# Redesigning a nanobody against a YbjN domain protein

The target was a YbjN domain-containing protein from Cyanophyceae, a putative bacterial sensory transduction regulator.

Target sequence: MGIFGDLIEGVGSLLGNKQDNEVSVGSYIQIVEALLKELGVDIKESRLDLESKNDRGWVIQKGSAQIIILIAENDEDDDPTIEVVSPILKLPSQNILPFYRRCLELNRGLIGCAVCVSEDKVLVRAEIPLSGLSLESIALMIFNVAGAADQLDDELAEEFGAKLYDES

Starting nanobody, numbered sequentially along the chain: EVQLVESGGGLVQPGGSLRLSCAASGRTFLLNAMGWFRQAPGQEREFVALIRWGGGSTDYSDSAKGRFTISRDNAKNTVYLQMNSLKPEDTGVYFCAAEFSVLGRFAYWGQGTQVTVSS

Folding the sequences together gives this model.
């Protein structure tokens, strides 16, 4: 909380005056980049060059966890979204049903994120429509995903004999 | 983290052929697919073809179908784009690209190789 509160105050100072205008995707990009600057991240090195110019992505390292942030404008009928995701493990080759059950049980206790499987990867992930999100909500998304990823990667790897995502 | 290195571009007459190569190195386990985009002067990058890392399925743009073939060698770290029946409209910089598996977005890019089709 102290570190979180200091972060929010620092980002508020960087963003300057409050705006009366409707919140745009550009405003959320500025919020994300201000947050990353306050976390000591080099923005140029963290930005992804994506195939769509309407999407913005960042990859950062926080402790042992890789954190990926994506703002997607989506199709005209869908709200833009922000996604925060951290890959933690390669999917185990053995005991997969007990592993899935363990993930489901963990999800009952996670705040603001979930353990997910995508192809051969295990992820901690959150995705929320941008409309109405505050600076504080976005910072919490990042902290919740990073915290869960850091807590669970070694724990699940050891429990199930799985490889960490970043092992070669 | 991931490097993509293209080769094979050049000058060719209409109706001719070129074969582009792209070698991936580094943390290639991060990738779901590899493919090609191209960019003509004053235009945005446009999709040409992809091949998926697992399973090897392919997709092509409408302009590439029937003329271009994407393939992958057995090591799965190099992809090829065989371009036949080339037209002046195919002129541009061809970028090798790779899809970041965690995002499902093309996020890794080569430096590009020039393809020029002119008489």
């Amino acid at each position: 909380m102290g570190i979180f509160g200091d972060l929010i105050e620092g980002v508020g100072s960087l963003l300057g005056n409050k705006q009366d205008n409707e919140v745009s995707v550009g405003s959320y990009i500025q919020i994300v980049e201000a947050l990353l600057k306050e976390l000591g991240v080099d923005i140029k090195e963290s930005r992804l060059d994506l195939e769509s110019k309407n999407d913005r992505g960042w990859v950062i390292q926080k402790g042992s966890a890789q954190i990926i942030i994506l703002i997607a404008e989506n199709d005209e009928d869908d709200d833009p979204t922000i996604e925060v995701v951290s890959p933690i493990l390669k999917l185990p080759s053995q005991n997969i049903l007990p592993f899935y059950r363990r993930c489901l049980e963990l999800n009952r206790g996670l705040i603001g994120c979930a353990v997910c499987v995508s192809e051969d990867k295990v992820l901690v992930r959150a995705e929320i429509p941008l409309s109405g999100l505050s600076l504080e909500s976005i910072a919490l998304m990042i902290f919740n995903v990073a915290g869960a990823a850091d807590q669970l990667d070694d724990e699940l790897a050891e429990e199930f004999g799985a490889k960490l995502y970043d092992e070669s | 983290e991931v490097q993509l290195v293209e080769s094979g571009g050049g000058l060719v007459q209409p109706g001719g052929s070129l074969r582009l190569s792209c070698a991936a190195s580094g943390r290639t386990f991060l990738l779901n697919a590899m493919g090609w985009f191209r960019q003509a002067p004053g235009q945005e990058r446009e999709f040409v073809a992809l091949i998926r890392w697992g399973g090897g399925s392919t997709d092509y743009s409408d302009s590439a179908k029937g003329r271009f073939t994407i393939s992958r060698d057995n090591a799965k770290n190099t992809v090829y784009l065989q371009m036949n029946s080339l037209k002046p409209e195919d002129t541009g910089v061809y970028f090798c690209a790779a899809e970041f598996s965690v995002l499902g977005r093309f996020a890794y890019w080569g430096q590009g190789t020039q393809v020029t089709v002119s008489s």

Nothing was tested at the bench; all structures and effects on binding are a model's predictions.

Round 1. The first substitution was p.Phe100Asn, in the nanobody's CDR3 loop, where the phenylalanine rested against the target's Ile68. The calculation disfavored it, and the starting sequence remained the working design. Asn100 found no lasting partner, and the binder's Phe29 and Val102 lost touch with target Asp166 and Tyr165, respectively. A small polar amide was probably a poor cover for the hydrophobic isoleucine.

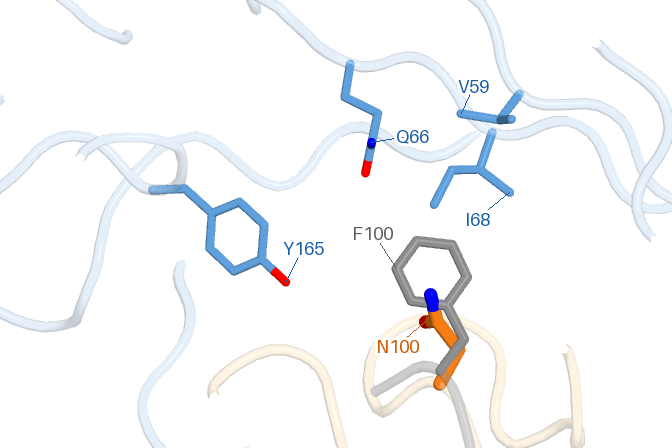
The p.Phe100Asn site, with the old side chain in gray, the new one in orange and target Val59, Gln66, Ile68 and Tyr165 in blue. Dashes in these pictures mark polar contacts in a single prediction; a bond that most other predictions lack is treated as absent in the text.

Round 2. In p.Ser101Pro/p.Leu103Arg/p.Ala107Phe, all within CDR3, the serine had touched target Lys121, the leucine had lain against Ile68 and Leu70, and the alanine had grazed Leu48, Asp49 and Leu50. Predicted binding stayed about level, and the set was not kept. The nanobody shifted: Pro101 met target Ile68 and Leu123, Arg103 formed a salt bridge with Glu127, and Phe107 settled against Leu48, Leu50 and Leu70. Losses elsewhere, including binder Leu30's contact with target Tyr165, may have offset these gains.

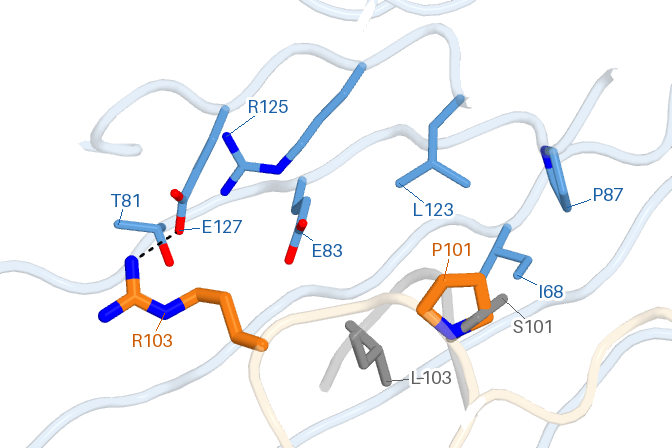
The p.Leu103Arg/p.Ser101Pro sites near target Ile68, Glu83, Leu123 and Glu127, with the old binder laid onto the new pose.

Round 3. Next came p.Phe100Asp/p.Ser101Leu/p.Phe106Leu. The first two positions had contacted target Ile68 and Lys121, while Phe106 had pressed against target Glu51 and hydrogen-bonded to it through the backbone. The combination was expected to hurt badly. The model could not place the nanobody reliably, so there were no new contacts to interpret and no single substitution to blame.

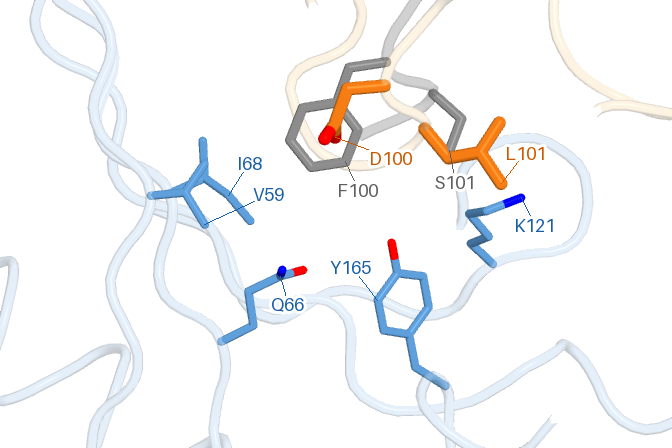
The p.Ser101Leu/p.Phe100Asp sites, overlaid on the earlier pose beside target Ile68, Lys121 and Tyr165.

Round 4. On its own, p.Phe106Gln replaced the CDR3 ring that lay against target Glu51. This was strongly disfavored by the calculation, and no dependable binding arrangement emerged. Glutamine can make the same backbone hydrogen bonds as phenylalanine, so the ring itself seemed to matter, perhaps by holding the loop in a shape that let those bonds form.

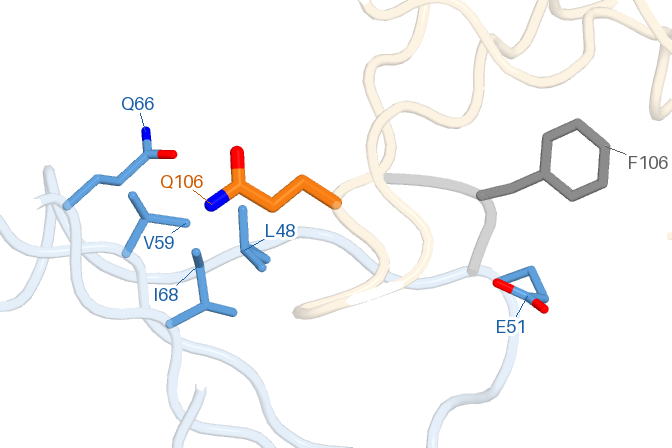
The p.Phe106Gln variant on the earlier pose, with target Leu48, Glu51 and Ile68.

Round 5. With p.Phe100Ile, a branched aliphatic side chain replaced the ring on target Ile68. The calculation had no real preference, and Phe100 stayed. Ile100 kept the Ile68 contact and reached target Leu48. Elsewhere, binder Arg27 gained a hydrogen bond to target Gln66, while binder Arg45 lost its salt bridge to Asp49. Set beside round 1, this suggested that position 100 needed hydrophobic packing more than aromaticity.

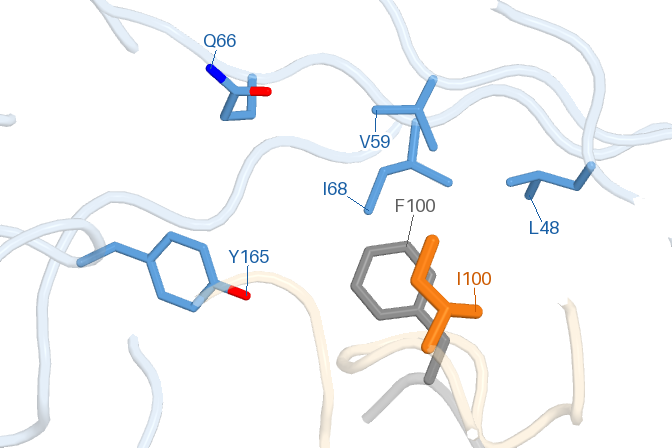
The p.Phe100Ile site among target Leu48, Gln66, Ile68 and Tyr165.

Round 6. The substitution p.Leu103Tyr changed the CDR3 leucine that sat on target Ile68 and Leu70. It was expected to hurt severely. No trustworthy placement was found for the variant. One plausible reading was that a long, rigid ring with a polar tip could not fit the hydrophobic patch that leucine had occupied.

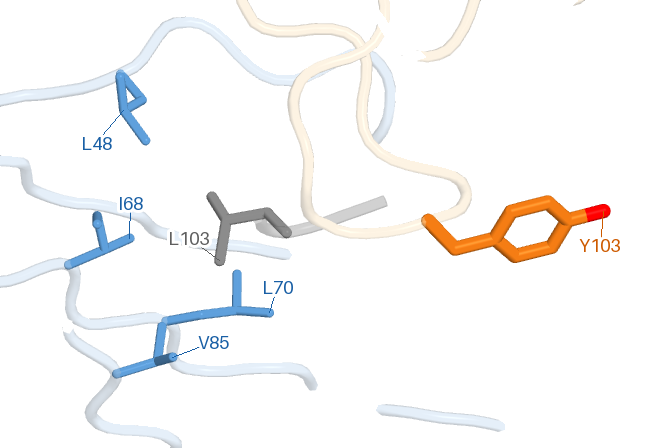
The p.Leu103Tyr variant superimposed on the earlier pose, near target Leu48, Ile68, Leu70 and Val85.

Round 7. In the CDR1 loop, p.Phe29Met exchanged a ring that leaned on target Tyr165 and Asp166 for a flexible chain. The calculation disfavored the swap. Met29 touched the target's terminal Ser168 instead of those partners, which may have been a poor setting for a hydrophobic side chain, though the contacts alone did not establish the cause.

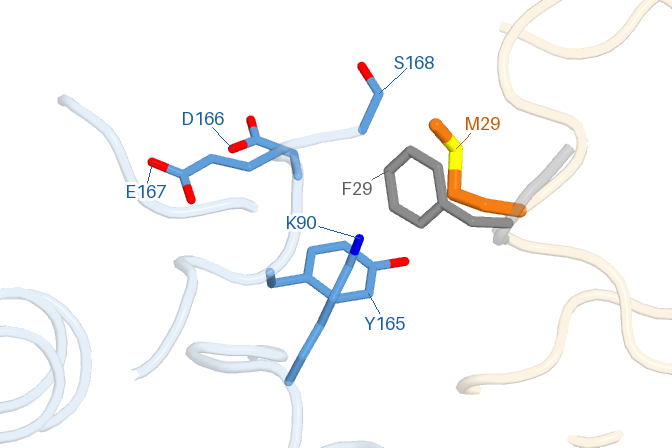
The p.Phe29Met site beside target Lys90, Tyr165, Asp166 and Ser168.

Round 8. Three CDR1 residues changed in p.Arg27His/p.Leu30Phe/p.Asn32His. Arg27 had brushed target Gln66 and Asp166, Leu30 had rested on Tyr165, and Asn32 had only skimmed Glu119. Together they were expected to hurt. Phe30 still met target Tyr165 and His32 hydrogen-bonded to Glu119, but His27 stayed marginal. The cost may have arisen elsewhere, since binder Arg45 lost its hydrogen bond to the target's Leu50 backbone and binder Val102 parted from Tyr165.

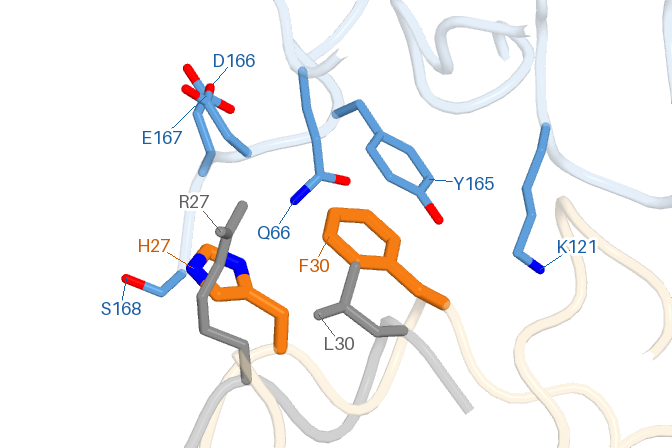
The p.Leu30Phe/p.Arg27His sites with target Gln66, Lys121, Tyr165 and Asp166.

Round 9. The substitution p.Leu103Ile put an isomer in place of the leucine on target Ile68 and Leu70. It was favored by the calculation, and the variant became the working design. Ile103 held on to Ile68, while the binder's Arg105 took over the contact with Leu70. Isoleucine branches closer to the backbone, which may have steadied CDR3 or left its neighbor room to settle, without giving up hydrophobic character.

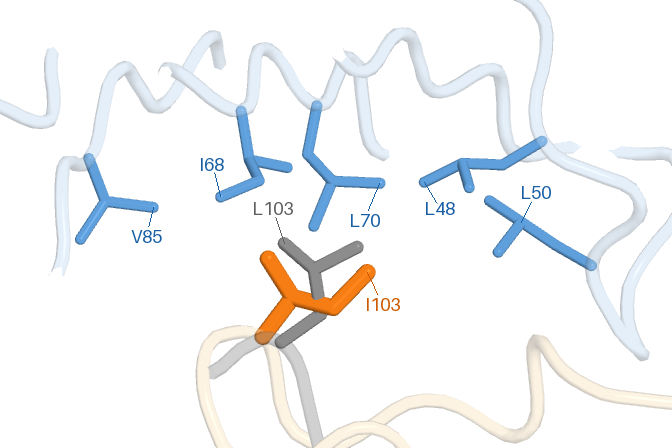
The p.Leu103Ile site facing target Leu48, Leu50, Ile68, Leu70 and Val85.

Round 10. With Ile103 carried forward, p.Ser101Thr/p.Arg105Lys/p.Phe106Trp was tried. Ser101 had lightly touched target Ser118 and Lys121, Arg105 had lain along Glu51 and Leu70 while pairing with Asp55, and Phe106 had gripped Glu51. The calculation disfavored this set heavily. Lys105 preserved the salt bridge but left target Glu51, and Trp106 lost the backbone's hydrogen bond to that glutamate's side chain. A looser hold on Glu51 was a possible cause, conservative as each substitution looked.

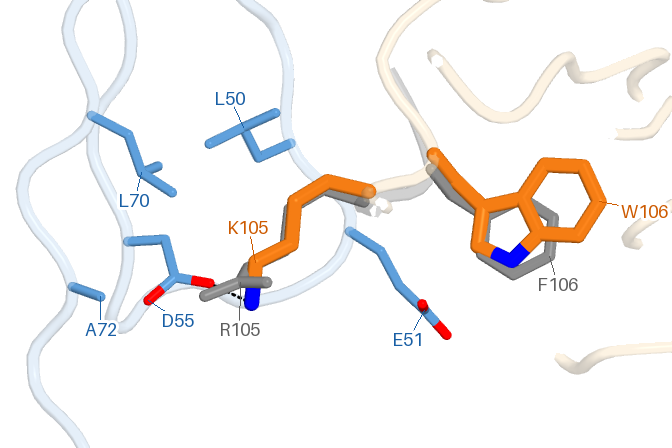
The p.Arg105Lys/p.Phe106Trp sites with target Leu50, Glu51, Asp55 and Leu70.

Round 11. The set p.Phe100Leu/p.Ser101Phe/p.Arg105Lys altered the ring on target Ile68, the serine near Lys121 and the arginine spanning Glu51, Asp55 and Leu70. It was expected to hurt a great deal. Phe101 lay against target Lys121 and Leu123, but Leu100 scarcely reached Ile68, and Lys105 again kept Asp55 without Glu51. The added packing apparently could not make up for what was given away.

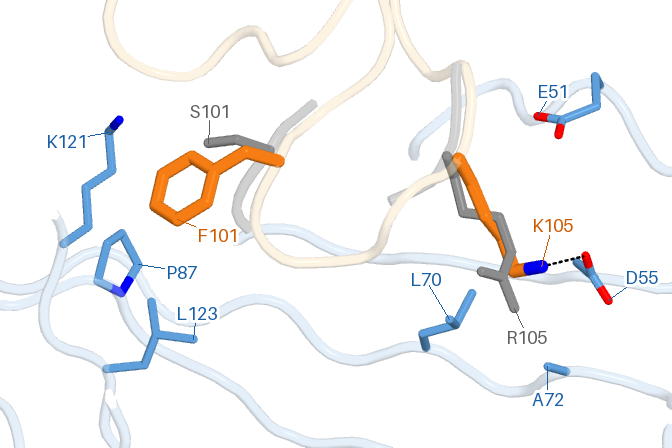
The p.Arg105Lys/p.Ser101Phe sites near target Glu51, Asp55, Leu70, Lys121 and Leu123.

Round 12. In p.Val102Leu/p.Ile103Gly/p.Ala107Glu, the valine had nestled against target Val85, Pro87 and Tyr165, the isoleucine had covered Ile68, and the alanine had hovered by Asp49 and Leu50. The variant was sharply disfavored by the calculation and could not be positioned with confidence. Glycine removed a hydrophobic side chain, leucine added bulk, and glutamate brought negative charge toward an acidic stretch of the target. Any of these could have contributed.

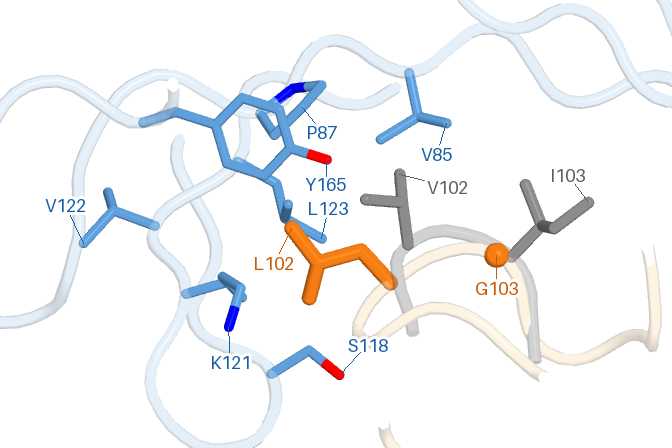
The p.Val102Leu/p.Ile103Gly sites, laid onto the earlier pose by target Val85, Pro87, Leu123 and Tyr165.

Round 13. Back in CDR1, p.Asn32Phe enlarged a residue that made only glancing contact with target Glu119. This substitution was expected to hurt. Phe32 did lie against the glutamate, but a nonpolar ring can shield a carboxylate from water without replacing its hydrogen bonds, which might explain why closer contact brought no benefit.

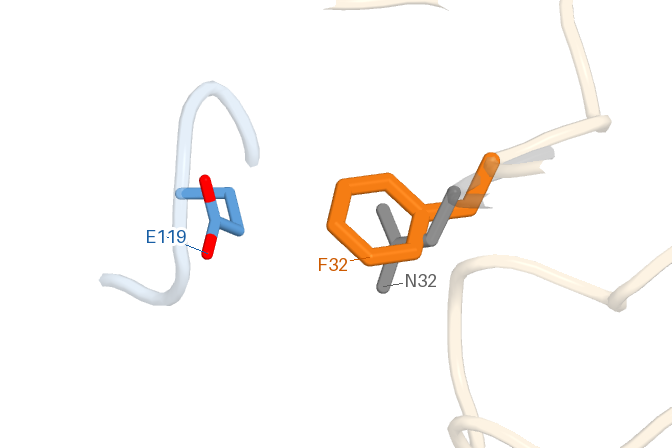
The p.Asn32Phe site opposite target Glu119.

Round 14. The single substitution p.Phe100Asp placed an acid where the CDR3 ring had covered target Ile68. The calculation disfavored it. Like asparagine in round 1, Asp100 made no persistent contact with the target. The two results together supported the idea that short polar side chains did not suit this hydrophobic spot, whether charged or neutral.

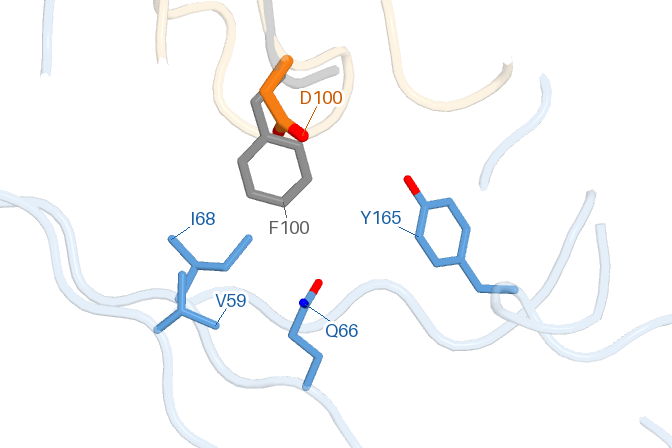
The p.Phe100Asp site with target Val59, Gln66, Ile68 and Tyr165.

Round 15. Each side chain became smaller in p.Leu30Val/p.Val102Ser/p.Ala107Gly. Leu30 had touched target Tyr165, Val102 had met that same tyrosine along with Val85 and Pro87, and Ala107 had sat at the edge of Asp49 and Leu50. The trio was expected to hurt greatly, and the model gave no reliable complex. Stripping hydrophobic surface from around Tyr165 was a plausible cause, although glycine could also have loosened CDR3.

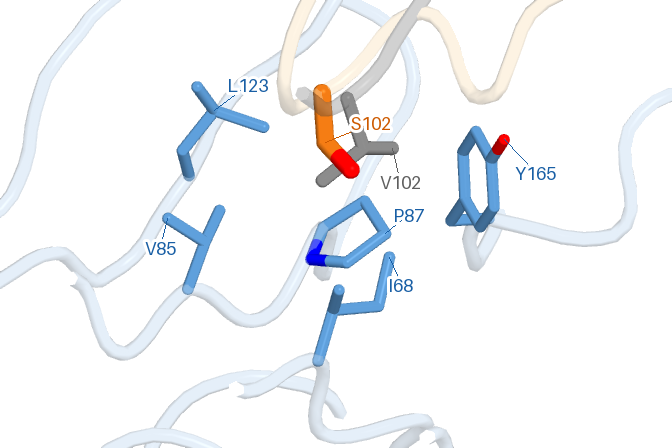
The p.Val102Ser site among target Val85, Pro87, Leu123 and Tyr165.

Round 16. The combination p.Phe29Thr/p.Arg105Lys/p.Phe106Trp spanned both loops. In the working design, Phe29 contacted target Lys90, Tyr165 and Ser168, with a backbone hydrogen bond to Lys121, while Arg105 and Phe106 shared Glu51. The calculation disfavored the result. Thr29 had no stable partner, Lys105 left Glu51, and Trp106 touched that glutamate without hydrogen-bonding to it. As in rounds 10 and 11, reduced contact with Glu51 was a suspect, but lysine's own part was not isolated.

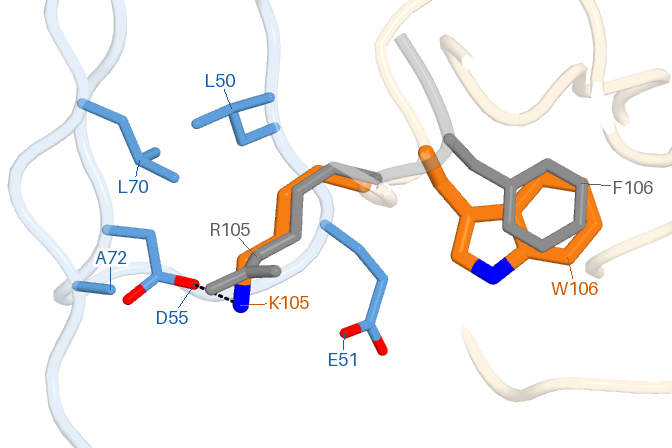
The p.Arg105Lys/p.Phe106Trp sites beside target Glu51, Asp55, Leu70 and Ala72.

Round 17. With p.Phe29Gly, the CDR1 side chain lying against target Lys90, Tyr165 and Ser168 was removed altogether. This was expected neither to help nor to hurt, and it was not adopted. Gly29 merely grazed target Lys121, so the ring seemed to contribute less than its contacts implied. Loss of the ring alone therefore could not readily explain round 7, where methionine may have carried a cost of its own.

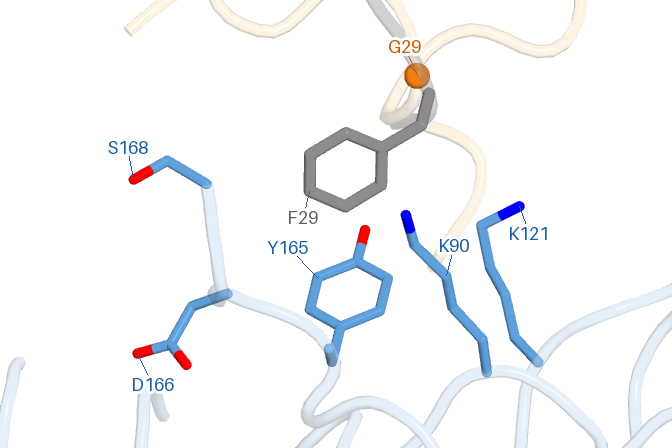
The p.Phe29Gly site near target Lys90, Lys121, Tyr165 and Ser168.

Round 18. The set p.Phe29Glu/p.Leu30Trp/p.Arg105His changed that same phenylalanine, the leucine on target Tyr165, and the arginine that touched Glu51 and Leu70 and paired with Asp55. It was strongly favored by the calculation and became the working design. Glu29 contacted target Lys90 and formed a salt bridge with Lys163. Trp30 spread across target Pro87, Leu89, Lys90, Lys121 and Tyr165. His105 hydrogen-bonded to target Glu51 and Asp55 while resting on Leu50 and Leu70. Matched charges, broader packing and a closer hold on Glu51 were all plausible contributors, but none was tested separately.

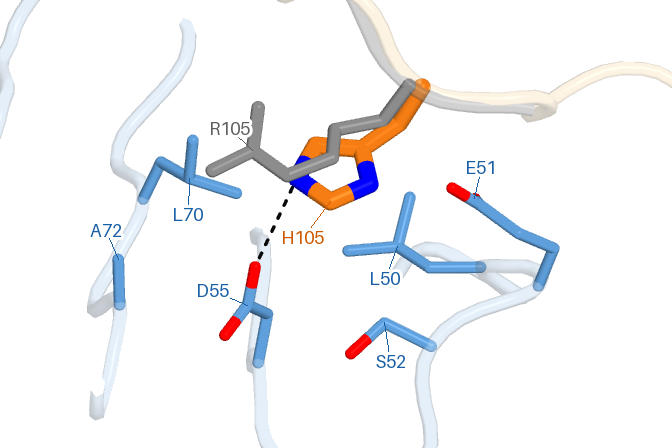
The p.Arg105His site with target Leu50, Glu51, Asp55 and Leu70.

The best design overall came from round 18 and carried p.Phe29Glu/p.Leu30Trp/p.Leu103Ile/p.Arg105His. The calculation favored it over the start by a wide margin, and its interface was predicted with confidence.

Final sequence: EVQLVESGGGLVQPGGSLRLSCAASGRTEWLNAMGWFRQAPGQEREFVALIRWGGGSTDYSDSAKGRFTISRDNAKNTVYLQMNSLKPEDTGVYFCAAEFSVIGHFAYWGQGTQVTVSS

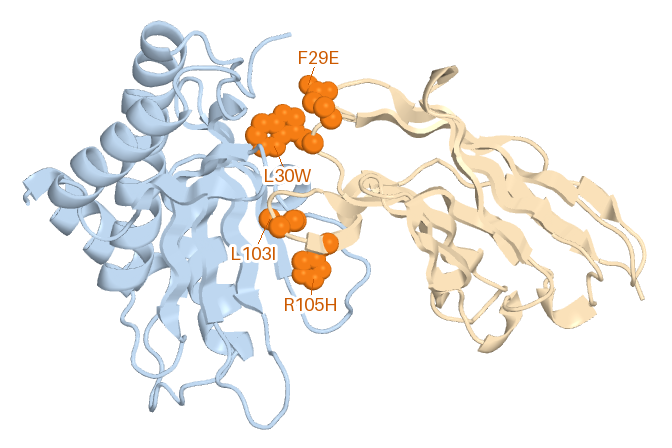
The whole final complex, with the target in pale blue, the nanobody in pale orange and the side chains that differ from the start as orange spheres.

For this target, the predictions favored a CDR3 with closely fitted hydrophobic side chains. That meant phenylalanine or isoleucine at position 100 and isoleucine at 103 over target Ile68, with Val102 against target Val85, Pro87 and Leu123. They also favored a close hold on the target's acidic loop around Glu51, supplied by the binder's Phe106 and by histidine or arginine at 105, each reaching both Glu51 and Asp55. The binder's framework residues Phe37, Glu44, Arg45 and Trp109 lined that loop too, but were never varied.

In CDR1, the favored combination put a broad tryptophan at 30 against target Pro87 and Tyr165, and an acid at 29 near target Lys90 and Lys163, with the caveat that both arrived together with His105.

The predictions argued against short polar residues at binder position 100, tyrosine at 103, glutamine at 106, methionine at 29 and phenylalanine at 32. Every combination that replaced Val102 or Phe106, or put lysine at 105, was also disfavored, even when it made new contacts elsewhere.